# Tuning a helical minibinder against a Skp1-related protein

The target was a Skp1-related protein from Spirurina: MKIYFEELKMKEDDEPMINLLSSDGHIVSVPKYVATVSQTIAQLFERVSVSREDHTPIPLYEVDYNSLKKIVAWMIQHSQSSSQINDNASHEARHDGKANCIRDWERVQFECEERNDLFRLMNAANYLDIQPLTKATSAFVAEKLQSMTVDEARDYLNLVDDFTPEERERIRKETMWAEPVMNP

The starting design was a 69-residue minibinder: MRQYFEIRRLITEFFLKQLRRAAEELARAGRASRESIIRRMRRLARLYGSLIGGVTDVFIEREERRLRR

Backbone model:
Amino acid sequence: MKIYFEELKMKEDDEPMINLLSSDGHIVSVPKYVATVSQTIAQLFERVSVSREDHTPIPLYEVDYNSLKKIVAWMIQHSQSSSQINDNASHEARHDGKANCIRDWERVQFECEERNDLFRLMNAANYLDIQPLTKATSAFVAEKLQSMTVDEARDYLNLVDDFTPEERERIRKETMWAEPVMNP
Amino acid sequence: MRQYFEIRRLITEFFLKQLRRAAEELARAGRASRESIIRRMRRLARLYGSLIGGVTDVFIEREERRLRR
Repeated sequence: MKIYFEELKMKEDDEPMINLLSSDGHIVSVPKYVATVSQTIAQLFERVSVSREDHTPIPLYEVDYNSLKKIVAWMIQHSQSSSQINDNASHEARHDGKANCIRDWERVQFECEERNDLFRLMNAANYLDIQPLTKATSAFVAEKLQSMTVDEARDYLNLVDDFTPEERERIRKETMWAEPVMNP
Repeated sequence: MRQYFEIRRLITEFFLKQLRRAAEELARAGRASRESIIRRMRRLARLYGSLIGGVTDVFIEREERRLRR
């Protein structure tokens, strides 16, 4: 079963579709203009002539189908609202000035994700160099971590205590610069 | 306050563990695989920076609200 854009209007009628191949062998079709929010995909089209007849899927070796579906859904919704984004690629720092790096519809999407799926989505966004999605997912994870106890955060990060006592002490010393201020 | 530094330390431990795993893979890798592993290490570093920045921003916002009497 392929995922398509349904109910597309003006621009999409004239835009070429591209095929993305997930790491586990599934193909997802998406309009080319929607996918260029990925700097990785955009650079492919810059360097190679795009053949209208060549629908050879672009393999995404580190993005599984579950994550790819969510990325494409995000891309579509982002493109529909992205006319309001002042600048996507060249002015990323200016989007960090306020707490609005997570839009309401993104927050709804991320809140539905299990931890492992959210981390996979974040990694996939990073692999595809989709900076607004990487920032939004990172900010969401940061918010969750700040609401947790240290033990909860350790479990959330799937951090097993497999450092030796010497390694743990070395890491503690490497980050100790902040502790003397905090520990009067 | 203290929670911020503990959370940041946990994120750093997580990153260091992942970087060590990647470095071990790189040490065992044939020449064909080395570039791929180096790219993965660069992506790890970028993700670490994003996450630390996010946690720091949340902390600063909470401190600004708290200082507002």

The site combined nonpolar helical residues of the target, including M122, V141, A142, L145 and V150, with polar N126 and Q146 and the acidic loop residues E62 and D162. Binder helix 1 laid I7 and I11 against target L145, while helix 2 ran from target N126 to Q146.

All structures and binding changes described here were computed by a model, not measured. Each mutant was compared with the template, meaning the best design up to that point.

## Contacts along the two helices

R8V+L10W+L51V was predicted to impair binding. In the template, L10 on helix 1 rested against target V150, A153 and R154, and L51 on helix 2 against target S138 and V141, while R8 only grazed target W177. The mutant could not be placed reliably, so its contacts were unknown. Tryptophan may have crowded one patch, or valine may have fallen short of the other.

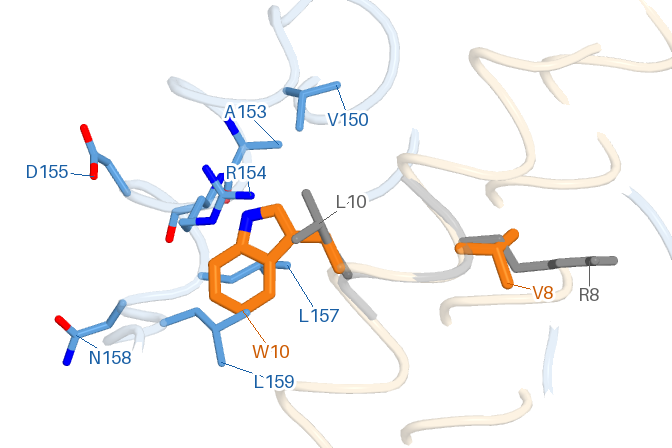
L10W and R8V are overlaid on the template's pose near target V150, A153 and R154, with old side chains gray, new ones orange and target residues blue. Throughout, dashed lines are the polar contacts of just the one model drawn; the discussion ignores those that don't recur across predictions.

E6K+R43E, a pair of charge reversals, was also predicted to be harmful. Binder E6 on helix 1 had touched target V150. On helix 2, R43 had formed a salt bridge with target E62, lain against target N126 and Y127, and made a backbone hydrogen bond to N126. No dependable pose emerged, but a glutamate facing target E62 would plausibly turn attraction into repulsion.

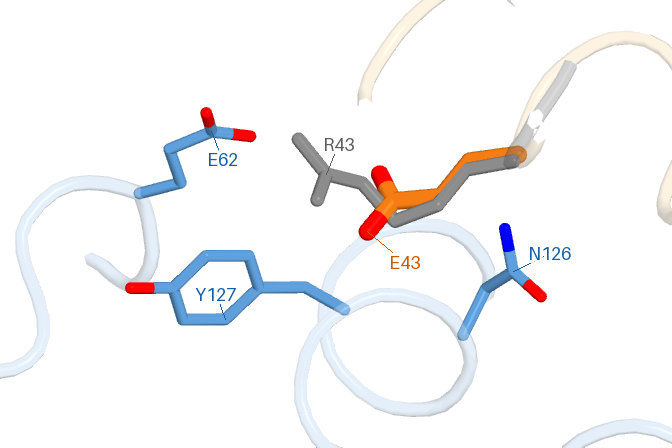
R43E is overlaid on the template's pose beside target E62, N126 and Y127.

Y4Q+G54A was predicted to improve binding greatly. On helix 1, Y4 had lacked a stable partner, whereas Q4 hydrogen-bonded to target Q146. On helix 2, G54 had only brushed target A142, whereas A54 settled against target S138. Binder L10 also reached target L159, and V55 gained a backbone hydrogen bond to target Q146. Alanine adds a methyl group and favors a helix more than glycine does, so it may have both filled a gap and steadied the backbone, although neither mutation was tested alone. This mutant became the template.

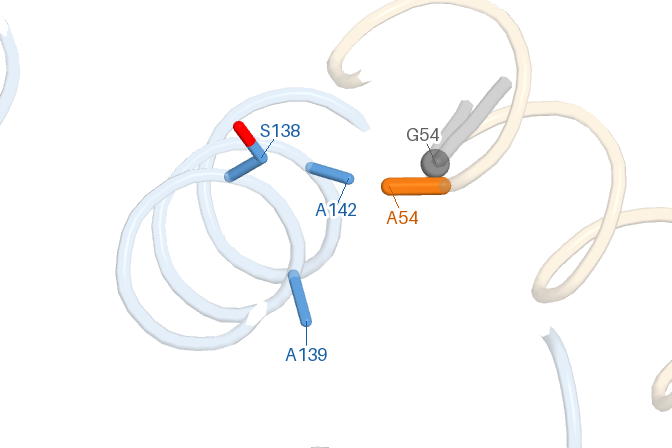
G54A is shown with target S138, A139 and A142.

For R20H+L47I, the prediction was a severe impairment of binding. On helix 1, R20 had formed a salt bridge with target E167; the shorter, mostly neutral histidine leaned on target I171 instead. On helix 2, I47 kept leucine's contacts with target M122 and N126 and added N123. Elsewhere, binder F14 met target V160 and R21 paired with target D162, but L10 left target L159. The lost salt bridge or the different shape of the β-branched isoleucine may have outweighed the gains.

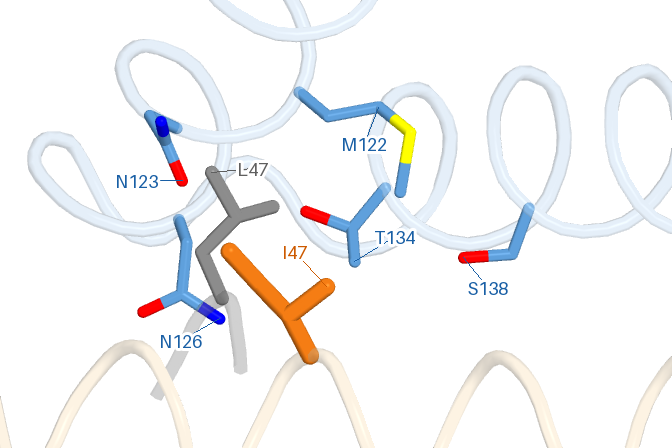
L47I is shown with target M122, N123 and N126.

F5A+R40F was predicted to be very harmful as well. Binder F5 on helix 1 had lain against target E179, and R40 on helix 2 had skimmed target E62. Neither replacement held a lasting contact. Losing an aromatic surface, or a positive charge near an acidic loop, could have contributed, though these modest contacts did not readily explain so large an effect.

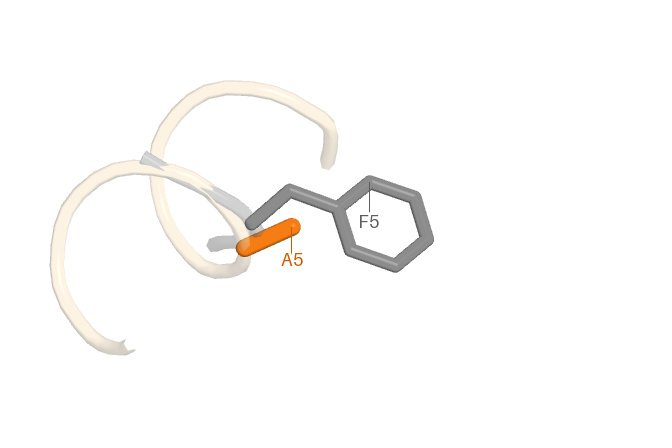
F5A is shown with the template overlaid on the mutant's pose and no target residue close enough to draw.

## Along helix 2 and the acidic loops

Q4Y+K17S+V58Y was predicted to improve binding. On helix 2, V58 had touched only target Q146. The much larger tyrosine spread across target N100, A139, A142, E143 and Q146 and hydrogen-bonded to the backbone of A139. Small alanines leave room on a helix surface for a ring, which may explain the fit.

On helix 1, the restored Y4 gave up the hydrogen bond to target Q146, and S17 replaced a salt bridge to target D162 with a hydrogen bond. Binder R20 and R21 also engaged that aspartate, and L51 reached target A142, while V55 lost its bond to target Q146. Y58 seemed the likeliest contributor but was not isolated. All three mutations passed into the template.

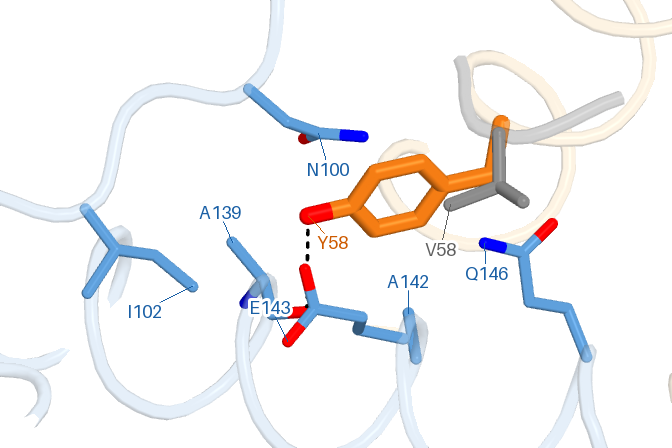
V58Y is shown with target N100, A139, A142, E143 and Q146.

E13D+Y58F was predicted to impair binding sharply. F58 retained most of the ring's packing but, lacking the hydroxyl, lost the hydrogen bond to target A139 and the contact with target N100. On helix 1, the shorter D13 no longer reached target I171. The binder shifted, and its L10 and F14 both left target L159. The result suggested a role for the hydroxyl, although shortening residue 13 could also have mattered.

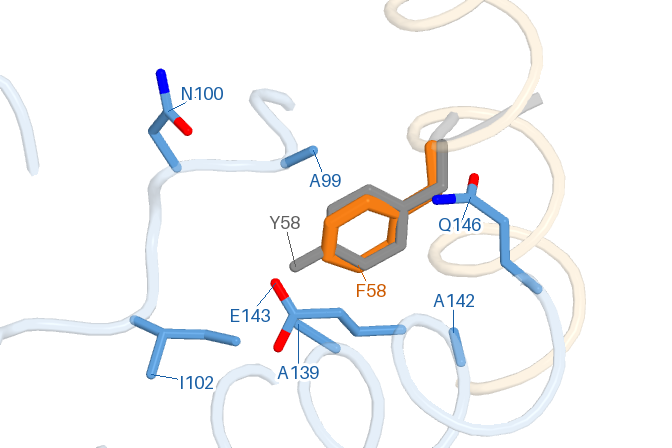
Y58F is shown with target N100, A139, A142 and Q146.

R9Q+L47E+E61I was predicted to do great harm to binding. Binder R9 on helix 1 had sat near the like-charged target R172, and E61 on helix 2 had lightly touched the target's K98–N100 loop. L47 had rested on target M122 and N126. The mutant's placement was too uncertain to assign contacts. One plausible cost was pressing a carboxylate, which prefers water, against the target's nonpolar methionine.

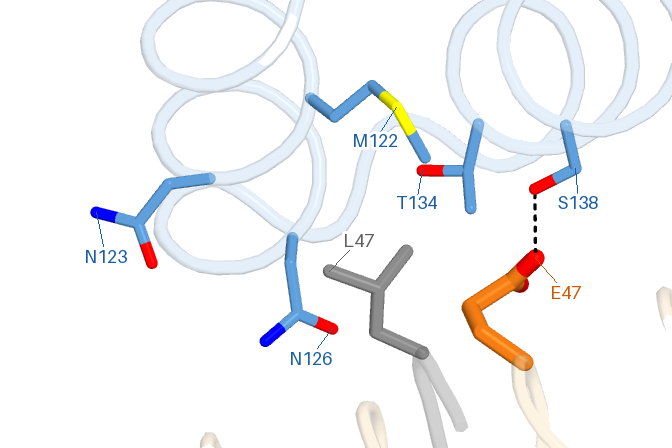
L47E is shown with target M122, N123 and N126.

With S17I+L47W+E61Y, binding was again predicted to be severely impaired. Binder I17 lost serine's contacts with target D162 and F163, while Y61 hydrogen-bonded to the backbone of target D96. W47 touched target M122, N123 and N126, but the binder moved, separating its E13 from target I171 and its F14 from target L159. The bulky indole may have been accommodated only at the expense of packing elsewhere.

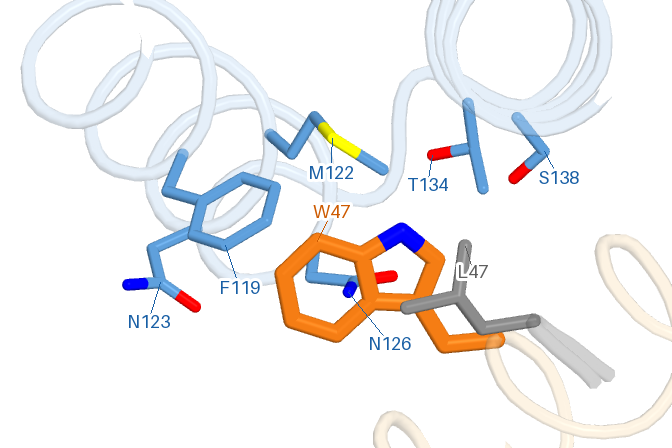
L47W is shown with target F119, M122, N123 and N126.

S17K+S36E was predicted to be helpful. The local contacts did not explain why: the restored K17 kept no regular partner, whereas serine had touched target D162 and F163, and E36 on helix 2 brought a negative charge near target E62, where S36 had made no stable contact. The pose changed, however. Binder L44 met target F163 and R9 moved away from the like-charged target R172, perhaps offsetting lost contacts with target L159 and I171. Both mutations were carried forward in the template.

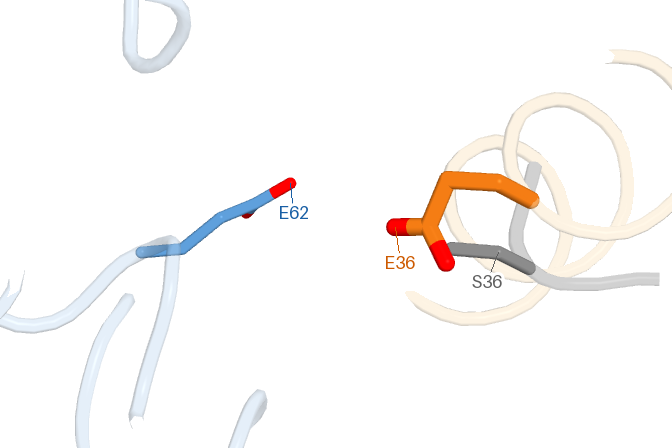
S36E is shown beside target E62.

L47S+Y58N was predicted to impair binding heavily. Binder L47 had by now been resting on target F163 as well as M122 and N126; serine instead hydrogen-bonded to target N123 and N126. N58 likewise exchanged tyrosine's broad footprint for hydrogen bonds to target N100 and Q146. The binder shifted, and its L44 left target F163. Because polar groups also bond well to water, the new hydrogen bonds probably repaid little of the lost packing.

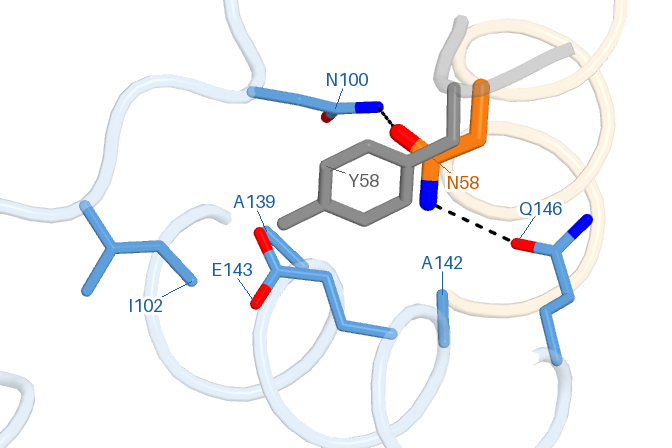
Y58N is shown with target N100, A139, A142 and Q146.

## The rim and the patch around target L145 and Q146

R21M+E61K was predicted to be strongly harmful. Neither R21 nor M21 on helix 1 held a persistent contact, and binder residue 61 only skirted target N100 before and after, so direct contacts offered little explanation. In the altered pose, binder F14 moved from target F119 to L159, L44 left target F163, and A54 lost a backbone hydrogen bond to target N100. Changing peripheral charges may have affected how the whole binder sat.

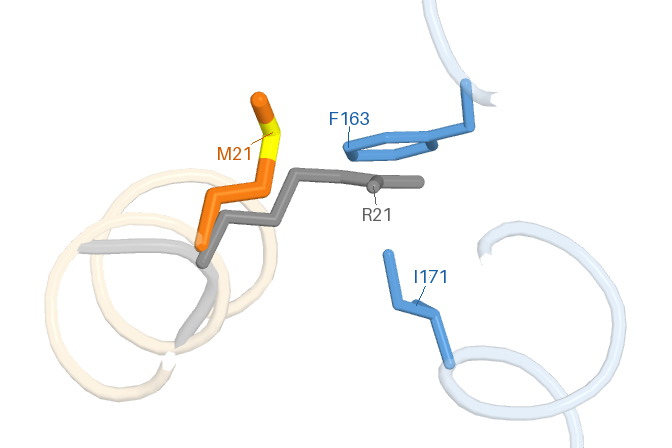
R21M is shown near target F163 and I171, with the template overlaid on the mutant's pose.

I11L+R46K+R62M was predicted to impair binding greatly. On helix 1, L11 kept the contact with target L145 and added L157. On helix 2, K46 formed a salt bridge with target D129, where arginine had only grazed target N126, but M62 could not maintain R62's hydrogen bond to target Q146. As the binder moved, its L51, A54 and D57 lost contacts with target A142, N100 and A99, respectively. Loosening this stretch of helix 2 may have cost more than the new contacts supplied.

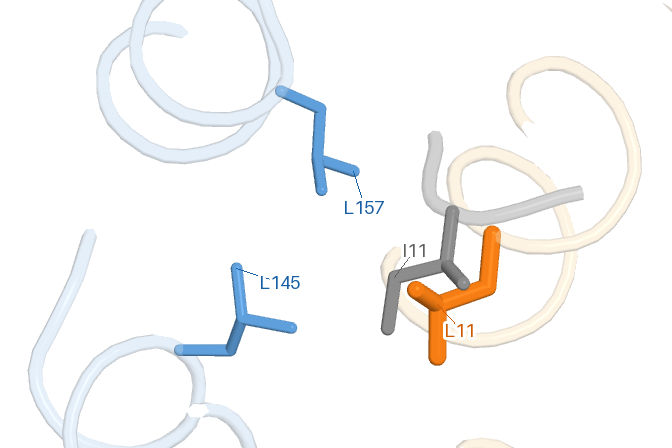
I11L is shown with target L145 and L157, with the template overlaid on the mutant's pose.

V55I+Y58E, both on helix 2, was predicted to be harmful. I55 stayed on target A142 and touched target Q146, but lacked valine's backbone hydrogen bond to it. E58 still lay along target A142, E143 and Q146, yet lost target N100 and A139 and placed its charge near that of E143. Reduced coverage and repulsion were both reasonable explanations, and a cost from the larger residue 55 could not be excluded.

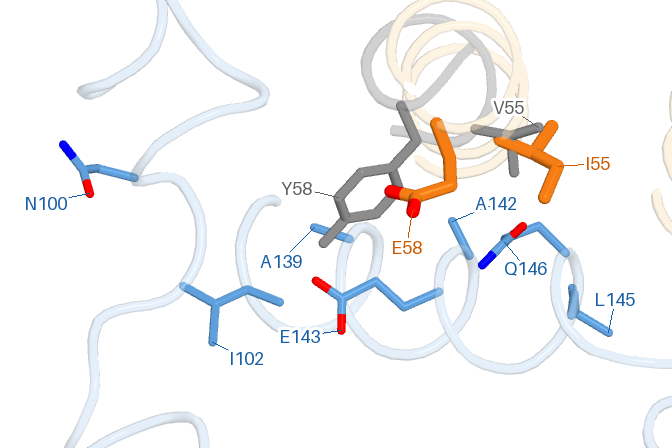
Y58E and V55I are shown with target A139, A142, E143 and Q146.

For I11M+R43E, a large impairment of binding was predicted. Binder M11 still touched target L145. E43 preserved the backbone hydrogen bond to target N126 but lost the salt bridge with target E62 and the packing against target Y127. The pose shifted, and binder L44 parted from target F163. Both mutants containing R43E had fared poorly, suggesting that arginine suited this acidic edge, although each carried a second mutation.

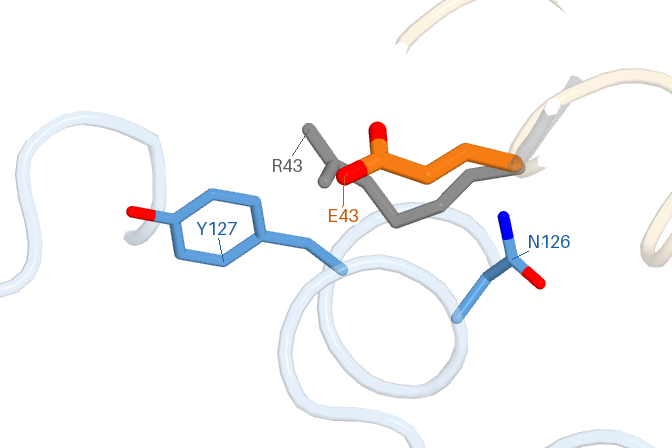
R43E is shown near target N126 and Y127, with the template overlaid on the mutant's pose.

## The whole interface

The best design was the template produced by S17K+S36E. Because positions 4 and 17 had reverted, it differed from the start by S36E+G54A+V58Y. Its interface was modelled with confidence, and it was predicted to bind far better than the starting design.

Its sequence was: MRQYFEIRRLITEFFLKQLRRAAEELARAGRASREEIIRRMRRLARLYGSLIGAVTDYFIEREERRLRR

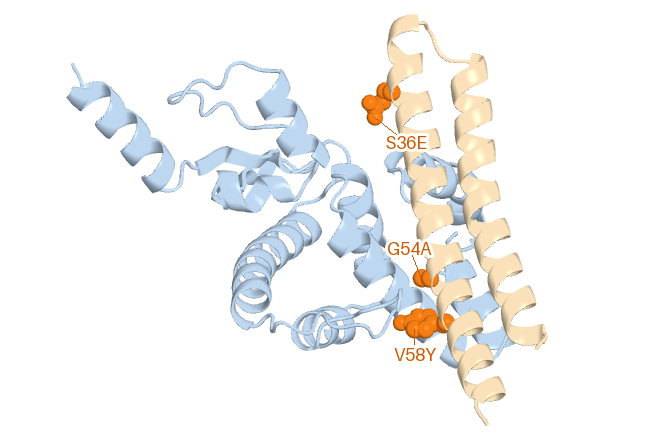
The final complex is shown with the target pale blue, the binder pale orange and the side chains that differ from the start as orange spheres.

The predictions favored a binder anchored along helix 2: arginine at 43 to pair with target E62, leucines at 44, 47 and 51 to cover target F163, M122 and V141, and compact alanine and valine at 54 and 55 against target S138 and A142. At 58 they favored tyrosine, which offered both a broad ring and a hydrogen bond to the target backbone, with binder R62 nearby bonding to target Q146. Helix 1 supplied a complementary nonpolar face through I7, L10, I11 and F14.

Since mutations always came in groups, preferences at single positions remained inferences. With that caution, the predictions argued against an acid at binder position 43, against β-branched, bulky, small polar or acidic replacements for L47, and against removing either the ring or the hydroxyl of Y58. Every mutant that replaced binder I11 or E61 also fared much worse. Added local contacts were generally not favored when they came with a loss of packing along helix 2.